# Reshaping a helical minibinder against a Nitrospira CheW-like protein

The binder covers a patch of its target made of exposed strands, a proline-rich loop and part of a helix, where nonpolar side chains lie among acidic and polar groups. The target is a CheW-like domain-containing protein from an unclassified Nitrospira, possibly just one domain of it, and the binder has 71 residues.

Target sequence: MEQRLDREESSAGSRPVLLRPSPPSRFCLFMLGAESFAVELNHVREIFTLESITPVPDMPPVLVGVANVHGVIVPLADLRPVLGMPSSSALRYAVIMRCGAQQIGIVIDEVPEIGTIEANDTLEKLPDEMARHRPFLSGLLRLGSRVSGLVEVSRLMAMVDGTFDQEAA

Starting binder: EEERKERFERLFERRKEVLKKAMAKAPEEGSEEQIRSLLKFFLEIKAARSGDPEDREAIREVLKEFEEEEQ

Predicted complex (target, then binder):
Amino acid sequence: MEQRLDREESSAGSRPVLLRPSPPSRFCLFMLGAESFAVELNHVREIFTLESITPVPDMPPVLVGVANVHGVIVPLADLRPVLGMPSSSALRYAVIMRCGAQQIGIVIDEVPEIGTIEANDTLEKLPDEMARHRPFLSGLLRLGSRVSGLVEVSRLMAMVDGTFDQEAA
Amino acid sequence: EEERKERFERLFERRKEVLKKAMAKAPEEGSEEQIRSLLKFFLEIKAARSGDPEDREAIREVLKEFEEEEQ
């Protein structure tokens, strides 16, 4: 889990990591409205094309229903209501993620992109205002000109299941 | 109260039927266990999001009964 830096310095004896090399971080990048979001690709099981969403009675608004993802019933979340965004009629895909023993999909309209961190890319702290209104984010990921909210899957799950306490409020 | 418990029992059963239909065919290995796990998860969400302490208690009673039936 912790970062493992791969030694590639050609001549210097500096070796920040003693163990196995780590692959470059890759992210699934998706849009909700005009806002971009990212999730680490190692938490994504697949991008699933939705044919239908099966509503489940009496669910909170964030949970729009379930889908059968290759024999696994996965609850589907629509983050637009949480973000104060209008509903979308084009819920065509879901980013299927795992969090421990559970899985959850975020419904989206368009095929997401894959991004890889490059030399000038950064991970920045959330502004306080954004952190209050986006509790499922852990930071801002800047990949070139694209700025994306970095989704932390455990925070997302806690928000969905109602166990998220505002961080010491 | 018995009426609260019955309300959540009916909700649990309605959700069970929906999840069975979402499986799209006869249960496969582990599908019944998966459905029960999701049903418990959804009721836990309902309890955590409920502001009414009596509803939370009734939901916990329903959850307890279904865990006992798994025996």

Every structure and outcome here comes from computation, and no affinity has been measured. Each step mutates the binder and compares the variant with the current lead, initially the starting design. Mutations come in pairs, so an outcome belongs to both.

## Step 1: L11K and R15L

In the binder's first helix, Leu11 rests on target Pro57 and Asp58. Arg15 lies against target Val56 and Pro57 and hydrogen-bonds to the backbone of Pro57 and Asp58. As far as predicted binding goes, the pair is detrimental. No reliable pose emerges, perhaps because a nonpolar contact and the hydrogen bonds go together.

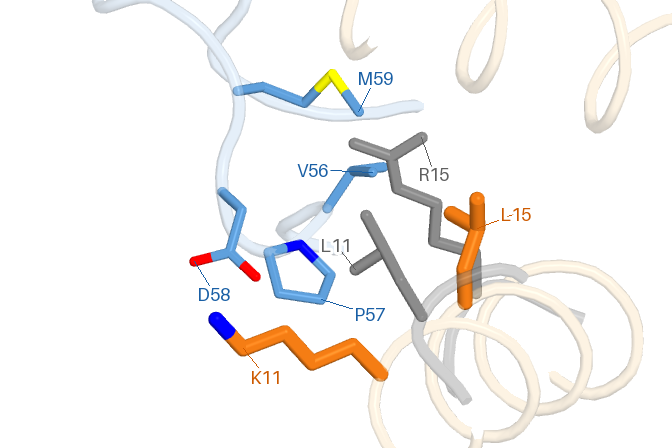
R15L and L11K beside target Val56, Pro57, Asp58 and Met59, with old side chains gray, new ones orange and target residues blue. In every panel, a dashed line is a polar contact in that particular model; the text goes by what most predictions agree on, which may be fewer bonds.

## Step 2: A26N and F41R

Binder Ala26, in a loop, has no steady contact, while Phe41 in the second helix leans on target Gln102 and Met157. The variant shows greatly improved predicted binding and becomes the current lead. Asn26 reaches target Gly71. Arg41 still meets Gln102, hydrogen-bonds to the Gln103 backbone and forms a salt bridge with Asp161. A long cationic side chain plausibly suits this polar edge, though Asn26 may contribute too.

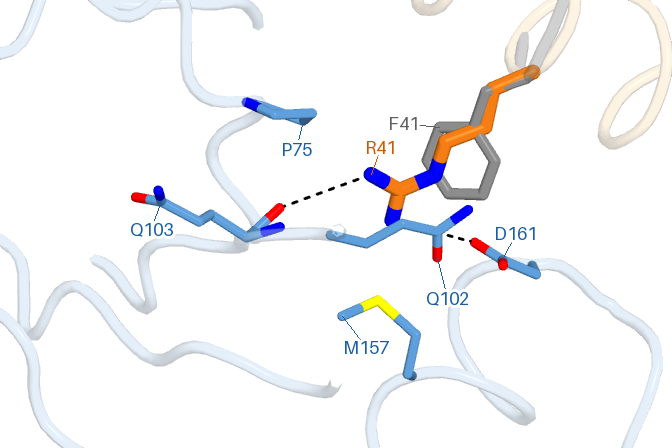
F41R among target Gln102, Gln103, Met157 and Asp161.

## Step 3: I45P and R49K

Binder Ile45 sits on target Pro60 and Asp161. Arg49 touches Pro60 and Gly162 and hydrogen-bonds to the backbone of Met159 and Val160. The predicted verdict is strongly destabilizing for binding. Both new residues meet target Asp165 instead, and Pro45 also touches Phe164. Proline probably distorts the helix, and lysine cannot reproduce arginine's spread of hydrogen-bond donors.

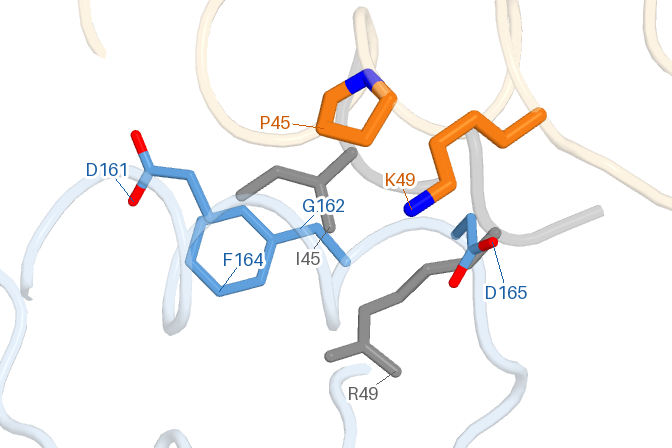
R49K and I45P near target Asp161, Gly162, Phe164 and Asp165, with the old binder laid onto the new pose.

## Step 4: A22F and A48L

Binder Ala22 makes a backbone hydrogen bond to target Asn68, and Ala48 grazes Asp161, Gly162 and Thr163. With these mutations, the binder is expected to bind far less avidly. Phe22 reaches target Thr54, Val66, Ala67 and Asn68, while Leu48 finds no steady partner. The pose shifts, costing contacts at binder Leu19, Leu38 and Arg41, so the ring may be too bulky.

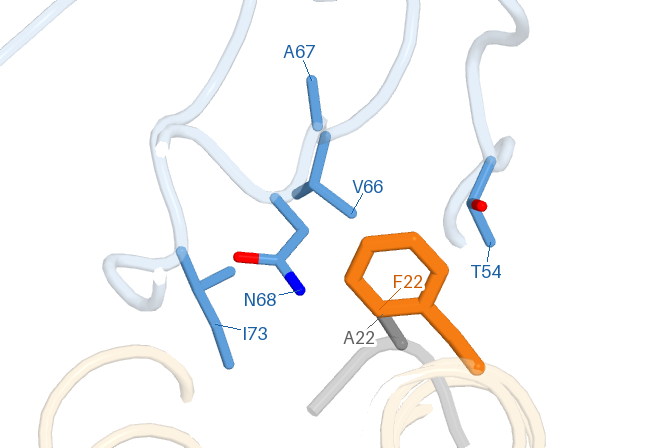
A22F beside target Thr54, Val66, Ala67, Asn68 and Ile73.

## Step 5: I45L and A48Y

Binder Ile45 spans target Pro60 and Asp161, and Ala48 skims the surface nearby. For modelled binding, the pair is highly detrimental. Leu45 keeps only Pro60, Tyr48 just brushes target Phe164, and binder Arg41 and Arg49 lose their hydrogen bonds to the target backbone. Altered shape or extra bulk may unseat the second helix.

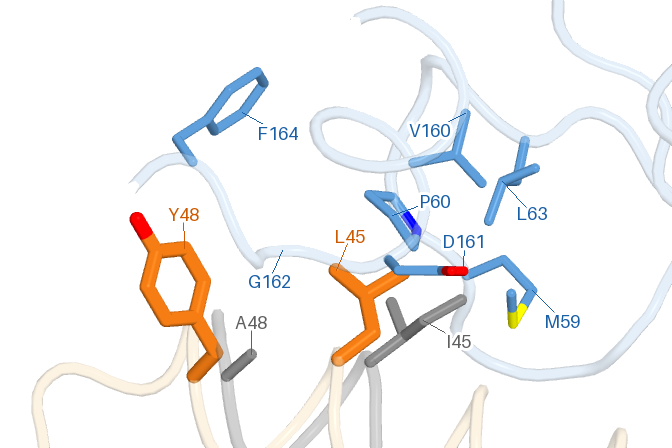
I45L and A48Y near target Pro60, Asp161, Gly162 and Phe164.

## Step 6: L11K and F42V

Binder Leu11 covers target Pro57 and Asp58, while Phe42 nestles among Val56, Met59, Val66 and Pro75. The variant shows sharply reduced predicted binding. It has no dependable pose. Valine is probably too small for that nonpolar cluster, but Lys11 could also be responsible.

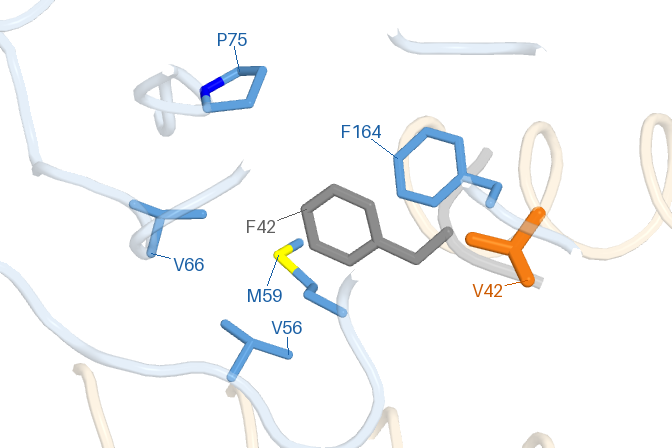
F42V among target Val56, Met59, Val66 and Pro75.

## Step 7: L19I and L38M

Binder Leu19 touches target Val66, and Leu38 lies on Ile73 and Pro75. The computed verdict is severely destabilizing for binding. The complex cannot be placed with confidence. Both replacements remain hydrophobic, which suggests that shape matters at one or both positions.

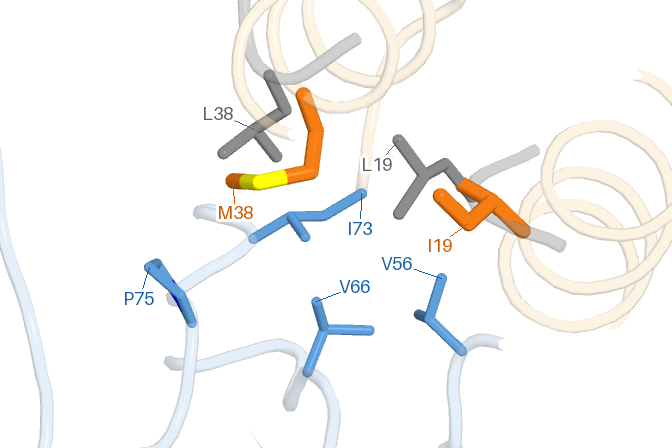
L38M and L19I beside target Val56, Val66, Ile73 and Pro75.

## Step 8: V18Y and M23Y

In the first helix, binder Val18 contacts target Pro57 and Met23 contacts Ile73. With two tyrosines, the binder is predicted to bind much less avidly. No convincing arrangement is found, possibly because the rigid rings crowd the helix off the surface.

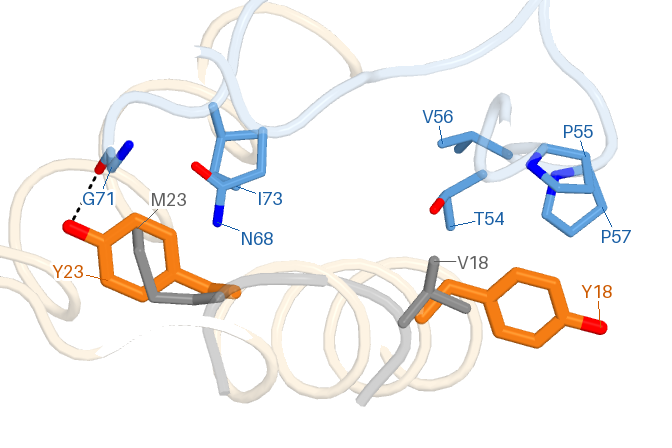
V18Y and M23Y near target Thr54, Pro57, Asn68 and Ile73.

## Step 9: L38I and F42L

Binder Leu38 and Phe42 together cover target Val56, Met59, Val66, Ile73 and Pro75. In the prediction, this pair is very detrimental to binding. Ile38 retains only Ile73, and Leu42 only Met59. The likely cost is a poorly filled hydrophobic center.

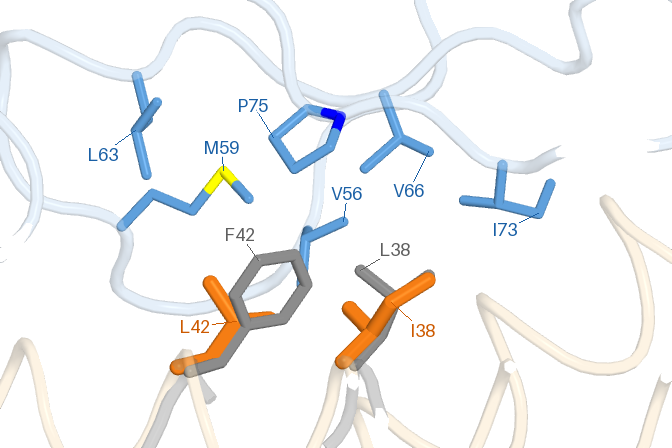
F42L and L38I among target Val56, Met59, Val66, Ile73 and Pro75.

## Step 10: M23L and L38D

Binder Met23 and Leu38 share target Ile73, and Leu38 also touches Pro75. The variant shows greatly reduced computed binding. Its pose is uncertain. Burying aspartate against nonpolar groups is a likely penalty, although Leu23 is not tested separately.

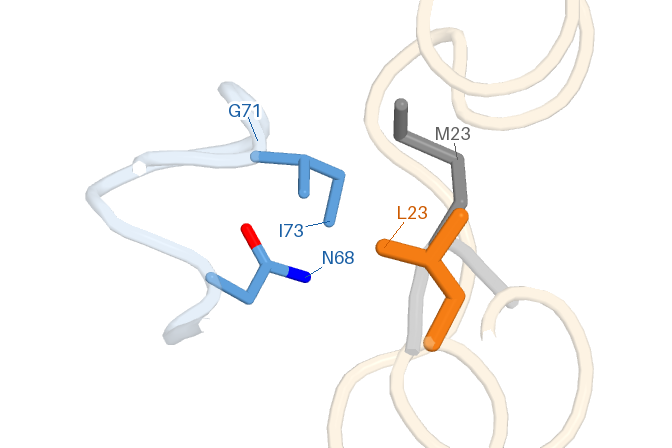
M23L beside target Asn68, Gly71 and Ile73.

## Step 11: L11K and N26H

Binder Leu11 meets target Pro57 and Asp58, and Asn26 touches Gly71. The change is predicted to be strongly destabilizing for binding. All three Lys11 variants now lack a trustworthy pose. This hints that leucine's cover over the proline matters, though each carries a second mutation.

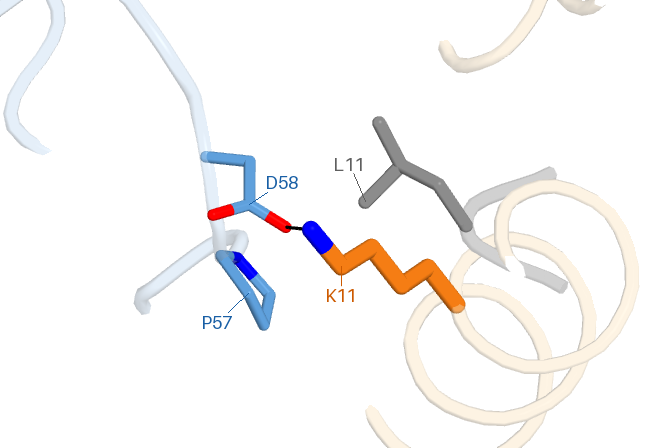
L11K beside target Pro57 and Asp58.

## Step 12: L19M and F42Q

Binder Leu19 and Phe42 both touch target Val66, and Phe42 also reaches Val56, Met59 and Pro75. With this pair, the binder is expected to hold the target far less avidly. No credible pose results. Like valine and leucine, glutamine probably cannot replace the ring's broad nonpolar face.

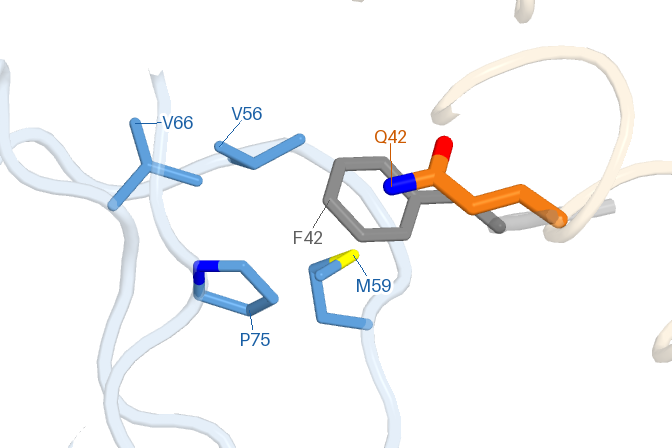
F42Q among target Val56, Met59, Val66 and Pro75.

## Step 13: R15M and K46L

Binder Arg15 hydrogen-bonds to the backbone of target Pro57 and Asp58, and Lys46 forms a salt bridge with Asp58. As far as modelled binding goes, the pair is detrimental. Met15 lies on target Val56 and Pro57, and Leu46 on Asp58 and Met59. These contacts apparently do not repay the loss of both polar partners of Asp58.

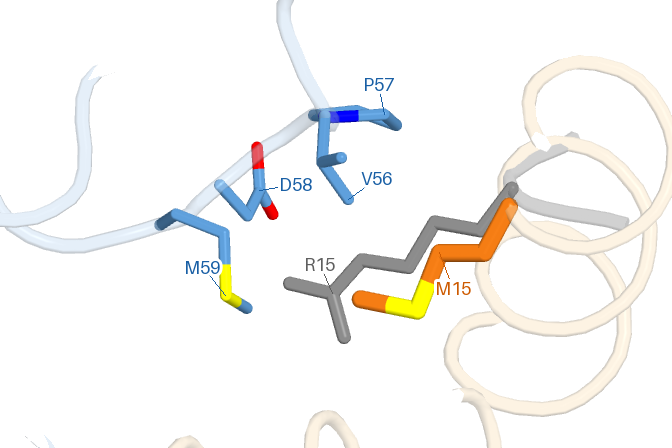
R15M beside target Val56, Pro57, Asp58 and Met59.

## Step 14: R15F and R41W

Binder Arg15 grips the target's Pro57 loop, while Arg41 engages Gln102, Gln103 and Asp161. The variant shows essentially unchanged predicted binding, and the current lead stays. Phe15 covers target Val56, Pro57 and Met59, and Trp41 covers Pro75, Met157, Val160 and Asp161. Broader packing may offset the lost polar bonds, or one mutation may mask the other.

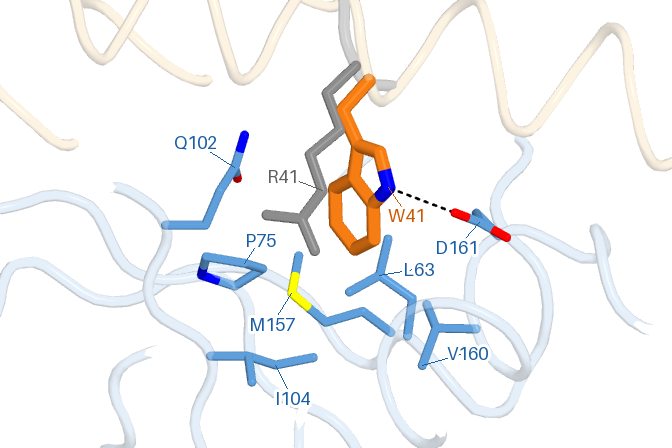
R41W among target Pro75, Gln102, Met157, Val160 and Asp161.

## Step 15: M23N and E28S

Binder Met23 touches target Ile73, while Glu28 in the loop has no steady partner. The predicted verdict is stabilizing for binding, and this becomes the current lead. Asn23 keeps Ile73, and both it and binder Asn26 gain backbone hydrogen bonds to target Asn68. Ser28 hydrogen-bonds to the Gly71 backbone. Small polar residues seem to let the loop settle closer.

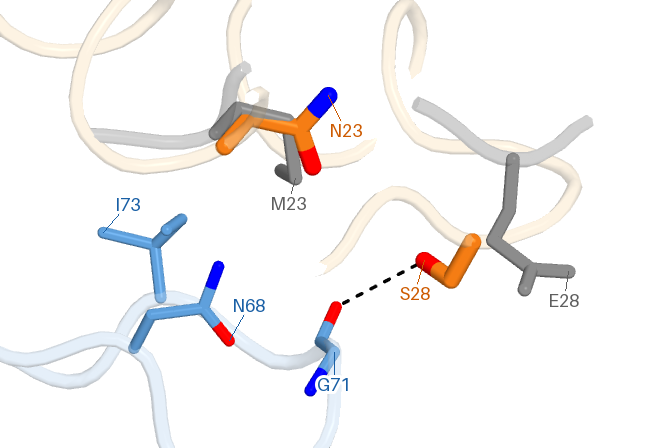
M23N and E28S beside target Asn68, Gly71 and Ile73.

## Step 16: A22V and A47I

Binder Ala22 offers only its backbone hydrogen bond to target Asn68, and Ala47 has no steady contact. With these mutations, the binder is predicted to bind more avidly, so both enter the current lead. Val22 keeps that bond and packs against target Thr54, Val66, Asn68 and Ile73, although binder Asn23 loses its bond and Phe42 leaves Val66. Ile47 still has no partner, so the likelier explanation is that valine fills a space too tight for phenylalanine.

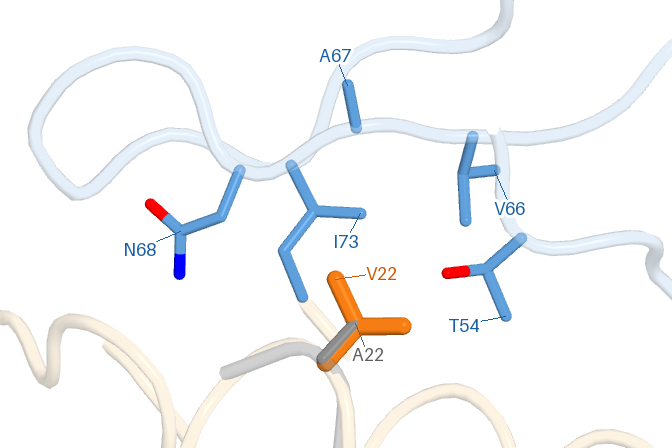
A22V among target Thr54, Val66, Ala67, Asn68 and Ile73.

## Step 17: K20E and E44G

Neither binder Lys20 in the first helix nor Glu44 in the second steadily touches the target. For predicted binding, the pair is neutral and is not kept. The replacements also stay clear of the target, which probably explains the tolerance.

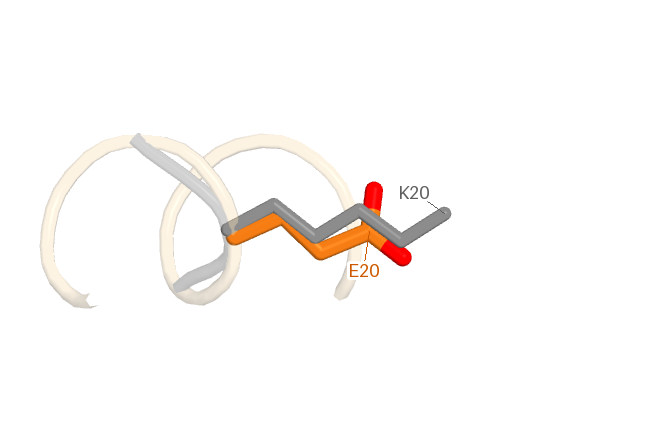
K20E, with no target residue close enough to draw.

## Step 18: R14F and K46F

Binder Arg14 rests on target Pro57, and Lys46 pairs with Asp58. The variant shows much weaker predicted binding. No well-defined pose remains. As in step 13, removing the lysine may leave Asp58 poorly compensated, though Phe14 could share the blame.

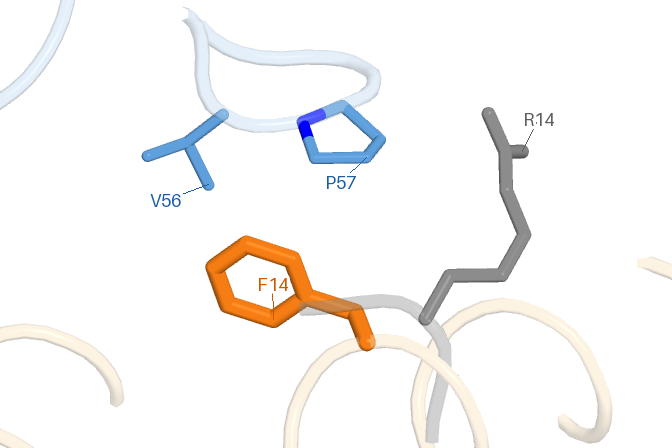
R14F near target Val56 and Pro57, with the variant laid onto the earlier design's pose.

## Step 19: E44G and K64R

Binder Glu44 and Lys64, the latter in the third helix, have no lasting target contacts. The computed verdict is neutral for binding, and the current lead stands. Neither replacement gains a contact, consistent with both lying outside the interface.

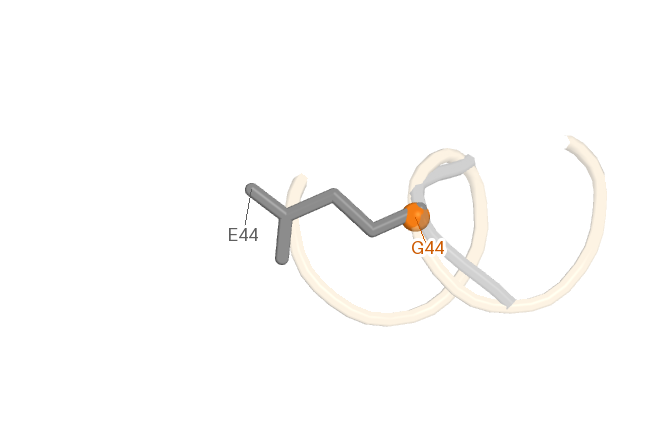
E44G, with no target residue close enough to draw.

## What this target wants from a binder

The best design comes from step 16 and carries A22V, M23N, A26N, E28S, F41R and A47I. Its interface is confidently modelled, and its predicted binding is far better than the starting design's.

Final binder: EEERKERFERLFERRKEVLKKVNAKNPSEGSEEQIRSLLKRFLEIKIARSGDPEDREAIREVLKEFEEEEQ

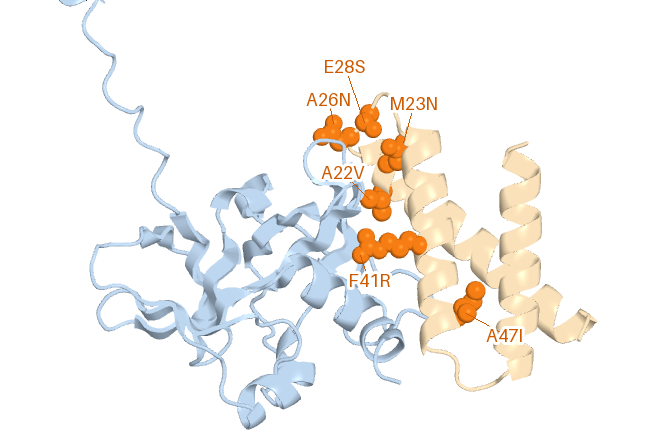
The final complex, with the target pale blue, the binder pale orange and side chains that differ from the start as orange spheres.

The predictions favor a closely fitted hydrophobic center: binder Leu19 on target Val66, Leu38 on Ile73 and Pro75, Phe42 on Val56, Met59 and Pro75, and Ile45 on Pro60. Binder Leu11 and Val18 cover target Pro57, and a compact valine suits position 22.

Around that center, they favor small polar residues at binder positions 23, 26 and 28, near target Asn68 and Gly71, with Gln34 bonding to the Gly71 and Ile73 backbone. Binder Lys46 pairs with target Asp58, while Arg15 and Arg49 bond to the target backbone. Arg41 pairs with target Asp161, although aromatic residues at 15 and 41 together score comparably.

The predictions disfavor shrinking binder Phe42, reshaping Leu19, Leu38 or Ile45, putting charge at 11 or 38, adding rings at 18, 22 or 23, enlarging Ala48 and replacing Lys46 with a hydrophobe. Since every mutation had a partner, these preferences for single positions remain inferences.